User: The target is a GbsR/MarR family transcriptional regulator from Micromonosporaceae.

Target sequence: MIQSGFPRMTARVLVSLFVSDGGSLTAAELVDRLRVSPASISKSIAFLERIGFVARRREPGQRRDRYAVDDGLWYRAWSLRVHVFRTWADAATHGAAVLGPDTPAGDRLQLMGEFFGLVCRDVERITAEWQAFLSTRGLPPQPDAPTAVAEPVR

Starting binder sequence: SRRKKIIEELIRQLEKGFKLMDELQKKKEKNGKKLSDEEKELFEFLMQDITFYIIFVLIKLVIAIARNQ

This is the structural model for those sequences.
């Protein structure tokens, strides 16, 4: 490697956090493990927090923040993708109506809308089953990602 | 070892994912006032796909690390 860049450092930080025995590390522990500057660690942590991969924790009685992979990461990513499938189904169905079902393009959009409509129903059912499973295990529900990205403009 | 090589390759894949995410965020910030609504939607969609890619690589990496022990 000609140089150690920000993306590589960020990958090393994420891996270190994910495999840590305690599930979290302080910034100082990351500096010690990776043998890099505190500024580099701080920069990578801030980036990972911003994109939702790392969460900061301050335990009662603790003076230093600890960092861990965000337990909700994969579910929030999933919830955004589920919303995208609904958006696709709606757009295809609308386009089919605009172009008319008796046109080749309208027919193509009709079929696409039917397919993604089926996908959405199954995905929503599976998502509901997952939340029910968490409840039977006494676990709190996982929050969906904010839907501002996928909300209609008007 | 073979498992060490697999782990190193998966770390490289994470590196690529983070590089793409960083580049998209910098472009979005640099052009924030100039981005059309359509461009903002595109960046957000791409960042979602990169997020899923990184999660997939992370899963494979965790498995590879566990098997190396």
């Amino acid at each position: 490697m000609i140089q150690s860049g920000f993306p590589r450092m960020t990958a090393r930080v994420l891996v270190s956090l994910f495999v840590s025995d305690g599930g979290s590390l302080t910034a100082a522990e990351l500096v010690d493990r990776l043998r890099v500057s505190p500024a580099s660690i701080s920069k990578s942590i801030a980036f990972l927090e911003r994109i939702g991969f790392v969460a900061r924790r301050r335990e009662p009685g603790q003076r230093r923040d600890r960092y861990a992979v965000d337990d909700g990461l994969w579910y929030r990513a999933w919830s955004l993708r589920v919303h995208v499938f609904r958006t696709w189904a709606d757009a295809a169905t609308h386009g089919a109506a605009v172009l008319g079902p008796d046109t080749p393009a309208g027919d193509r959009l009709q079929l696409m809308g039917e397919f993604f409509g089926l996908v959405c129903r199954d995905v929503e059912r599976i998502t509901a089953e997952w939340q029910a499973f968490l409840s039977t295990r006494g676990l709190p529900p996982q929050p969906d990602a904010p839907t501002a990205v996928a909300e209609p403009v008007r | 070892s073979r498992r060490k090589k697999i782990i190193e390759e998966l770390i490289r894949q994470l590196e690529k994912g983070f590089k793409l995410m960083d580049e998209l965020q910098k472009k979005k910030e640099k052009n924030g006032k100039k981005l059309s609504d359509e461009e903002k939607e595109l960046f957000e969609f791409l960042m979602q796909d990169i997020t899923f890619y990184i999660i997939f690589v992370l899963i494979k990496l965790v498995i590879a690390i566990a098997r190396n022990q």

Reply: All structures and binding effects discussed here are predicted, not measured.

User: How would binding shift if the binder took on E15→D/Q48→W/D49→E/L58→M?

Reply: It would likely weaken greatly, so the starting design remains the parent. There, binder E15 and D49 form salt bridges with target R8 and R81, Q48 rests on target L80, and L58 meets target L14 and F18. The mutant has no reliable pose, leaving the cause unclear.

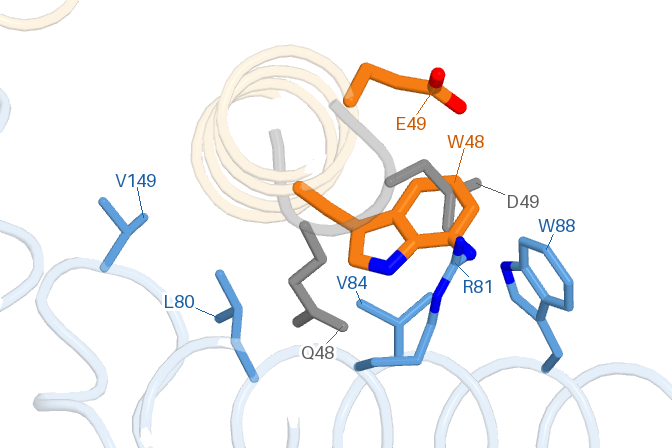
Q48→W/D49→E near target L80, R81 and V84, with old side chains gray, new ones orange and target residues blue. In every panel, a dashed line is a polar contact in that particular model; only those that persist from model to model count as bonds in the text.

User: Would the binder bind better or worse after I11→M/D22→E?

Reply: Much better, by prediction, and this mutant becomes the parent. Binder I11 only grazes target R8 and A11, whereas M11 settles against target A11 and R12. Binder E22 keeps the contact with target F47 and adds target F6. Longer, flexible side chains plausibly reach the surface better, though neither change can be credited alone.

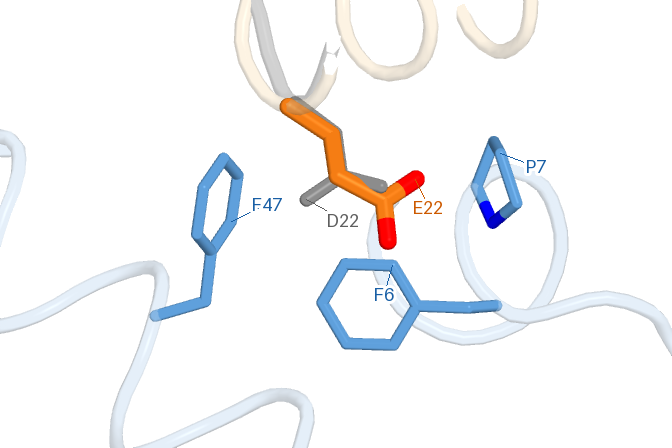
D22→E beside target F6, P7 and F47.

User: Categorise K33→G/D49→E: affinity-enhancing, affinity-reducing, or affinity-neutral.

Reply: Affinity-reducing, as modelled, so the parent stays. Binder position 33 has no lasting target contact either way, and E49 keeps the salt bridge to target R81. The contacts don't explain the loss, although glycine may destabilise the first helix.

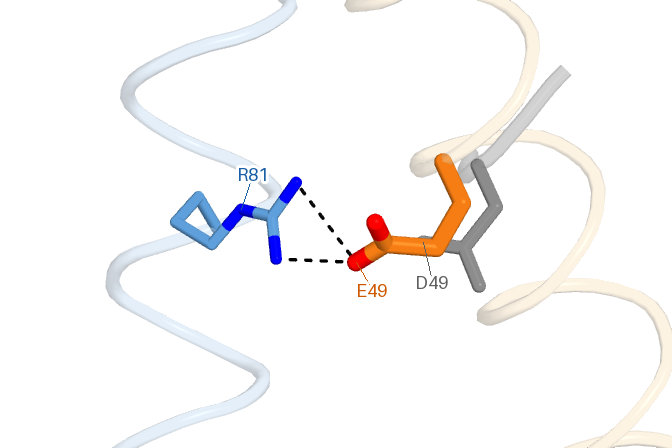
D49→E beside target R81.

User: Indicate whether K40→Y/E44→K raises, lowers, or preserves binding.

Reply: It is predicted to lower it sharply, and both changes are dropped. In the parent, K40 makes no steady contact and E44 lies against target A148. The mutant cannot be placed reliably, so harm from reversing the charge at 44 is only a possibility.

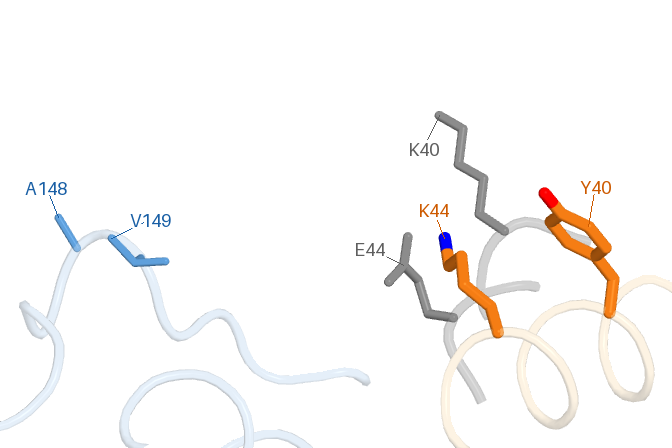
K40→Y/E44→K near target A148 and V149.

User: How would binding shift with Q48→G/D49→E?

Reply: It would probably not shift, and the parent stays. Binder Q48 rests on target L80 and hydrogen-bonds to target R81, while G48 only brushes the surface. Binder E49 retains its salt bridge, and binder E44 gains contact with target T147 and a hydrogen bond to the target A148 backbone, which may compensate.

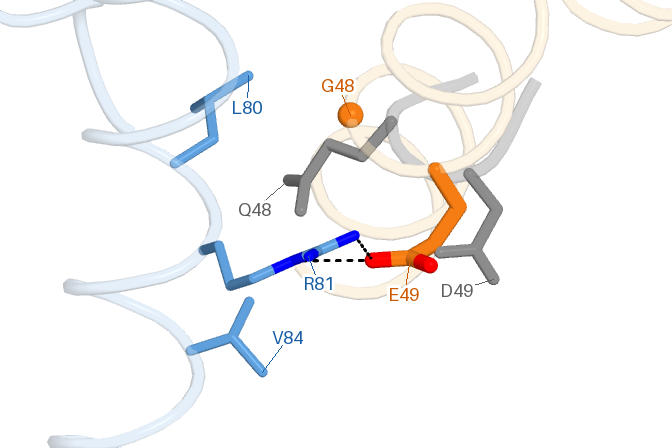
Q48→G/D49→E near target L80, R81 and V84.

User: Would binding be better or worse after L14→F/T51→M/L58→W/V62→W?

Reply: Far worse, the prediction suggests, so none is kept. In the parent, L14 meets target A11, T51 meets target F53, and L58 and V62 together cover target L14, F18 and V19. Every replacement is larger and could crowd this hydrophobic surface, but there is no dependable pose to check.

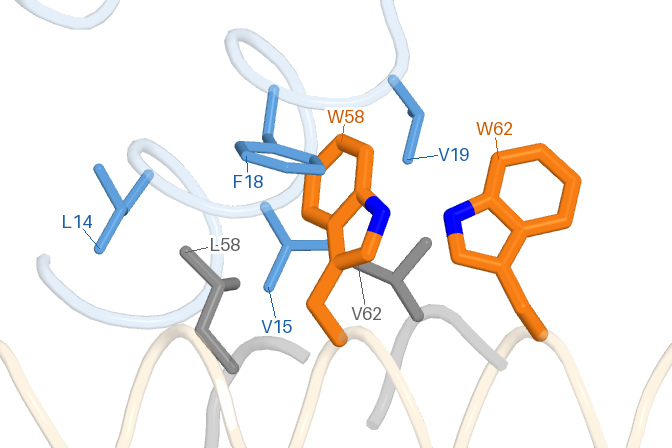
L58→W/V62→W overlaid on the parent's pose, near target L14, V15, F18 and V19.

User: How would you categorise the effect of L14→Y/F18→I/I55→A/V62→I on affinity?

Reply: Strongly affinity-reducing, by prediction, and the parent stands. Binder F18 normally nestles among target residues including A11, L14, L48 and I51, while binder I55 covers target L73 and W74. Smaller side chains might leave gaps there, but without a trustworthy pose, the changes at 14 and 62 are suspects too.

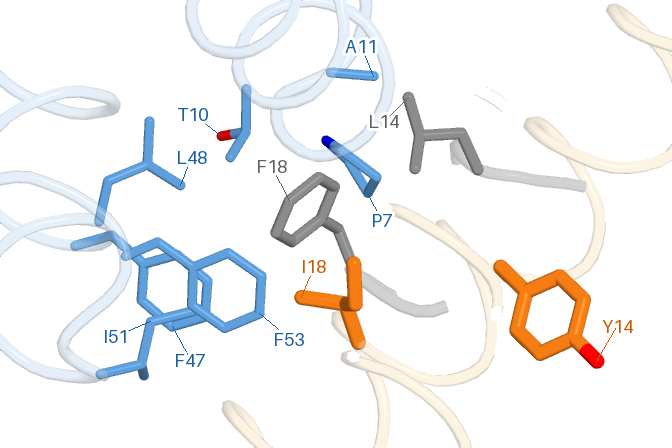
L14→Y/F18→I overlaid on the parent's pose, near target A11, L48 and I51.

User: Does E15→I/F18→W raise, lower, or preserve binding?

Reply: It lowers predicted binding greatly and is discarded. Binder I15 still touches target P7 but loses both the packing and the salt bridge with target R8. Binder W18 occupies roughly the old pocket, while binder M21 loses target F47. The missing charge and the added bulk could both contribute.

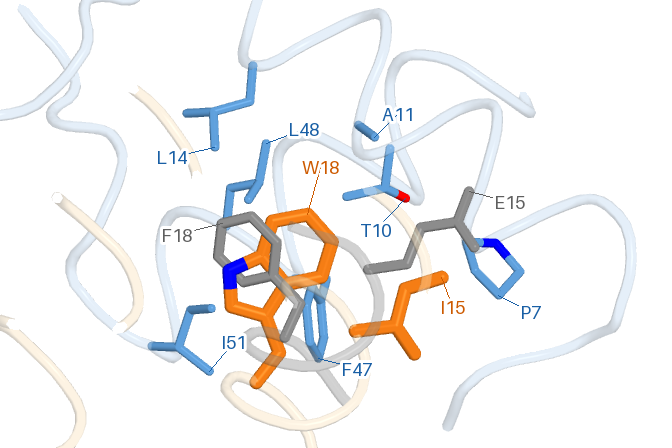
E15→I/F18→W near target P7, A11, F47 and I51.

User: How would binding shift if the binder took on E15→L/E22→R?

Reply: It would likely weaken a great deal, leaving the parent in place. Binder L15 still lies against target P7 and R8 but cannot form the salt bridge. Binder R22 keeps target F6 and F47 yet brings positive charge near target K43. With packing largely intact, electrostatics is the likelier explanation.

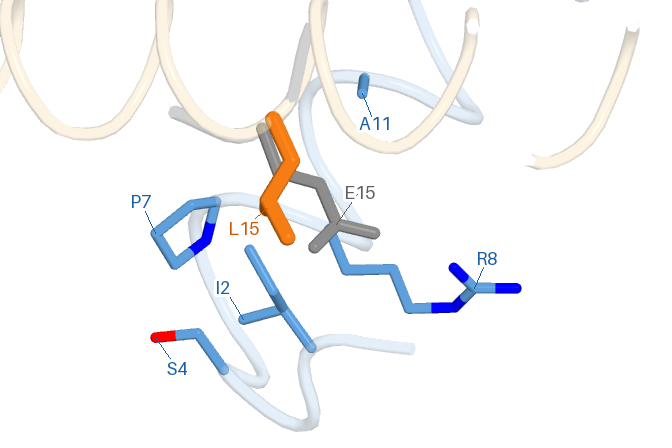
E15→L near target P7, R8 and A11.

User: Would it bind better or worse after E15→T/E22→D/F45→Y/I54→F?

Reply: Much worse, as computed, so nothing carries forward. Binder T15 also lacks the salt bridge to target R8. Binder F45 spans target R81, V84 and W88, but the more polar Y45 retains only V84. Binder D22 and F54 keep the same partners, which points tentatively to positions 15 and 45.

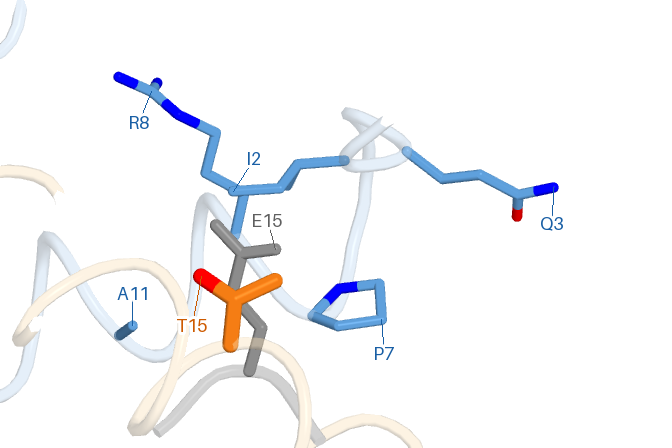
E15→T near target P7, R8 and A11.

User: Categorise F18→L/E22→G/K26→D/V62→A: enhancing, reducing, or neutral for affinity.

Reply: Affinity-enhancing in the prediction, making this the new parent. Binder K26 has no steady partner, whereas D26 forms a salt bridge with target R50. Binder L18 keeps target T10, A11 and L14 and picks up F47, but gives up the rest of its pocket. Binder G22 scarcely reaches the target, and A62 keeps target F18 while losing V19. The new charge pair may outweigh the lost packing, though it is not tested separately.

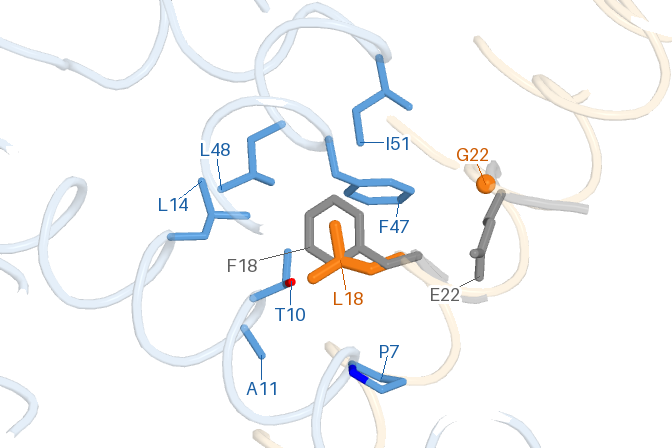
F18→L/E22→G near target T10, A11, L14 and F47.

User: Indicate whether R12→E/L18→F/D37→N/I65→K raises, lowers, or preserves binding.

Reply: It is expected to lower it, so the parent stays. Binder F18 regains target L48 and I51, K65 leans on target V15, and positions 12 and 37 remain marginal or out of contact. Binder F45 loses a backbone hydrogen bond to target R81, but the contacts offer no clear explanation.

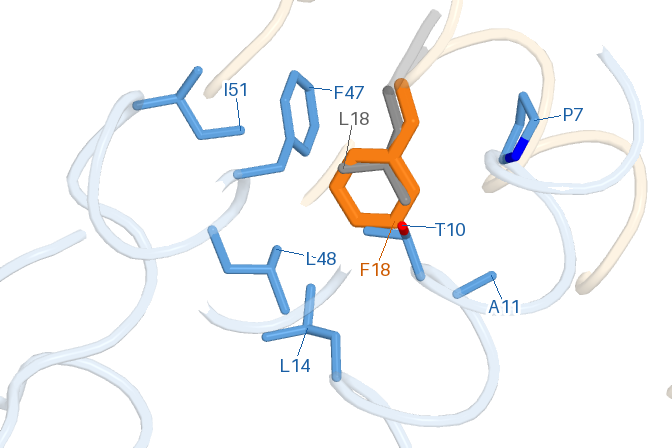
L18→F among target L14, F47, L48 and I51.

User: How would binding shift with M21→I/G22→Y/D37→Y/I59→E?

Reply: It would likely weaken, and the changes are dropped. Binder I21 adds target F47, Y22 meets target F6 and F47, and Y37 reaches target V149. However, binder E8 loses its salt bridge to target R8, and binder L18 and Q25 lose target F47 and R50, respectively. Binder E59 also puts a charge beside hydrophobic target F18, which may be costly.

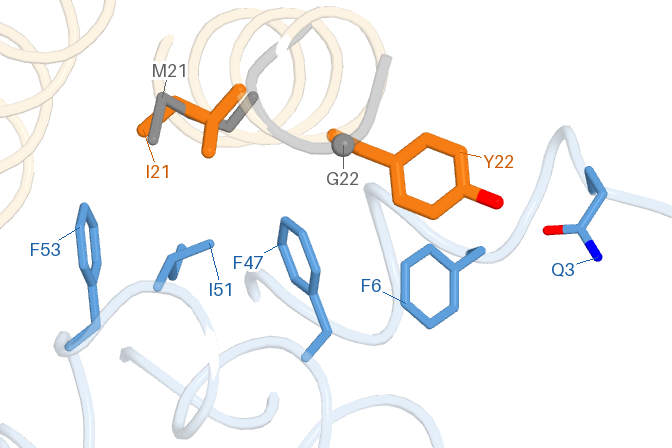
M21→I/G22→Y near target F6, F47 and I51.

User: Would this parent bind better or worse after Q48→G/D49→E?

Reply: Neither; predicted binding is similar, and the parent is retained. Binder G48 gives up glutamine's contacts with target L80 and R81, while E49 holds the salt bridge. New contacts, including a hydrogen bond from binder E41 to target H83, may offset the loss.

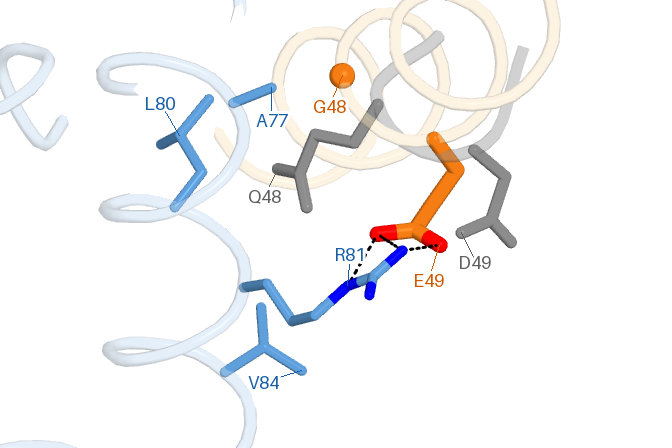
Q48→G/D49→E near target A77, L80 and R81.

User: Which affinity category fits F52→M/A62→V?

Reply: Affinity-reducing, as modelled, so neither is kept. Binder F52 lies against target A77 and W78, but M52 reaches only A77. Binder position 62 touches target F18 either way. Losing the contact between aromatic rings is a plausible cause, though binder K19 also loses target P7.

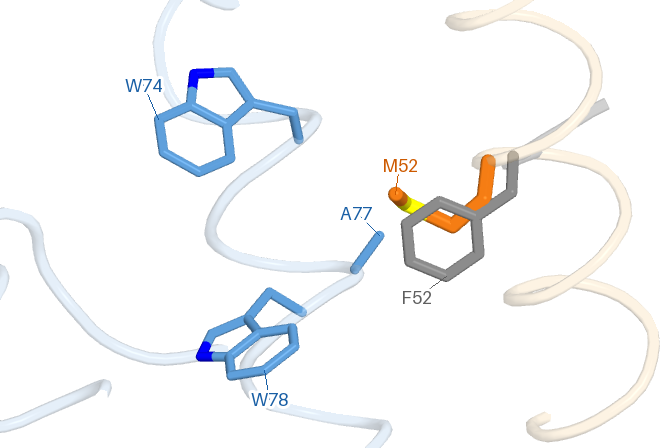
F52→M beside target W74, A77 and W78.

User: Does D49→E/I65→L raise, lower, or preserve binding?

Reply: It is predicted to preserve it, and the parent stays. Either acid at binder position 49 pairs with target R81, and either side chain at 65 merely grazes target V15. Binder F45 loses its hold on target R81 while binder F52 gains one, apparently an even trade.

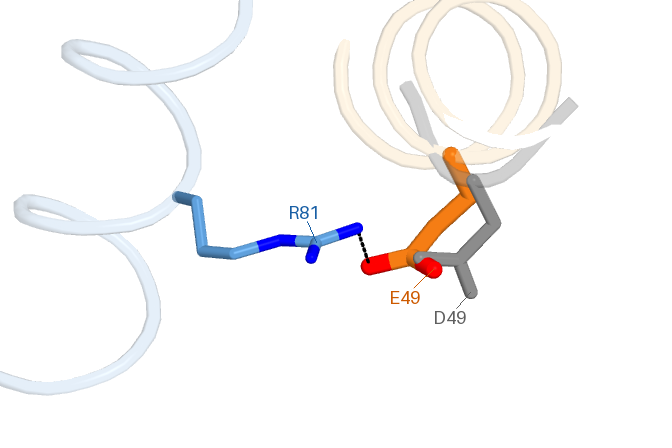
D49→E beside target R81.

User: How would binding shift if the binder took on L18→E/K19→I/I55→Y/I65→F?

Reply: It would likely weaken severely, so the parent stands. There, L18 sits in a largely hydrophobic pocket, K19 touches target P7, I55 covers target L73 and W74, and I65 skims target V15. Burying a charge at 18 is probably costly, but no reliable pose confirms it.

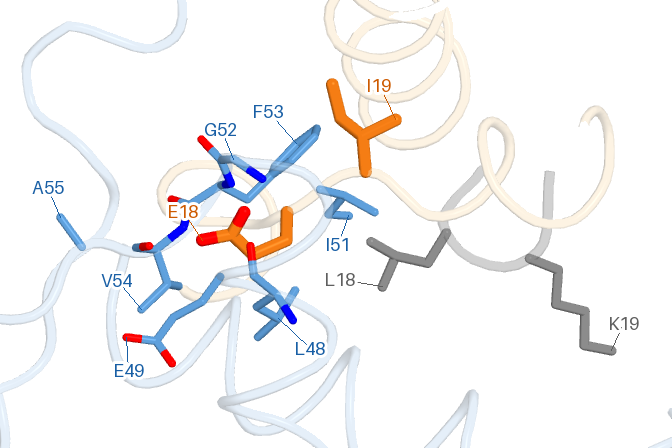
L18→E/K19→I overlaid on the parent's pose, near target L48, I51 and F53.

User: Which design comes out best overall?

Reply: The one carrying I11→M/F18→L/D22→G/K26→D/V62→A, which is predicted to bind far better than the start, with a confidently modelled interface.

Its sequence is: SRRKKIIEELMRQLEKGLKLMGELQDKKEKNGKKLSDEEKELFEFLMQDITFYIIFVLIKLAIAIARNQ

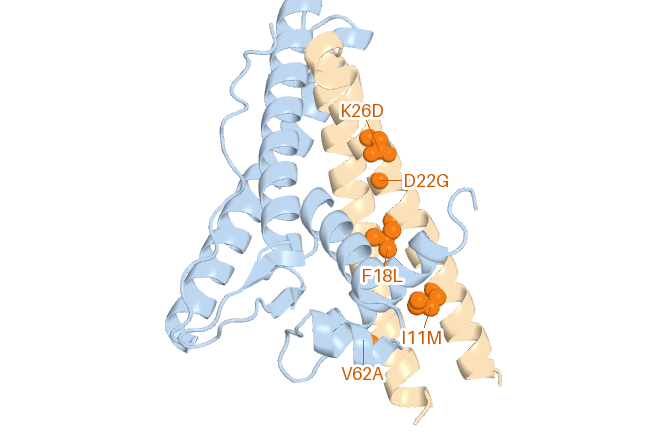
The final complex, with the target pale blue, the binder pale orange and side chains that differ from the start as orange spheres.

User: What does this target want from a binder?

Reply: The predictions favor two helices with a hydrophobic face bordered by acids. On the binder's first helix, M11, L14 and L18 gather around target A11, and M21 covers target I51. On the second, they favor aromatic F45 and F52 against target W88 and W78, with T51, I54, I55, L58 and a small A62 covering target F53, L73, W74, L14 and F18.

The acids pair with target arginines: binder E8 and E15 with R8, binder D26 and E29 with R50, and binder D49 with R81. Glutamate appears tolerable at 49, as does glycine at 48 alongside it. Every mutant replacing E15 fares far worse, although each carries other changes too.

The predictions therefore favor keeping E15 and avoiding positive charge at binder position 22, charge or tryptophan at 18, bulky rings at 58 and 62, and loss of phenylalanine at 45 or 52. Because the changes come in groups, each of these preferences remains an inference.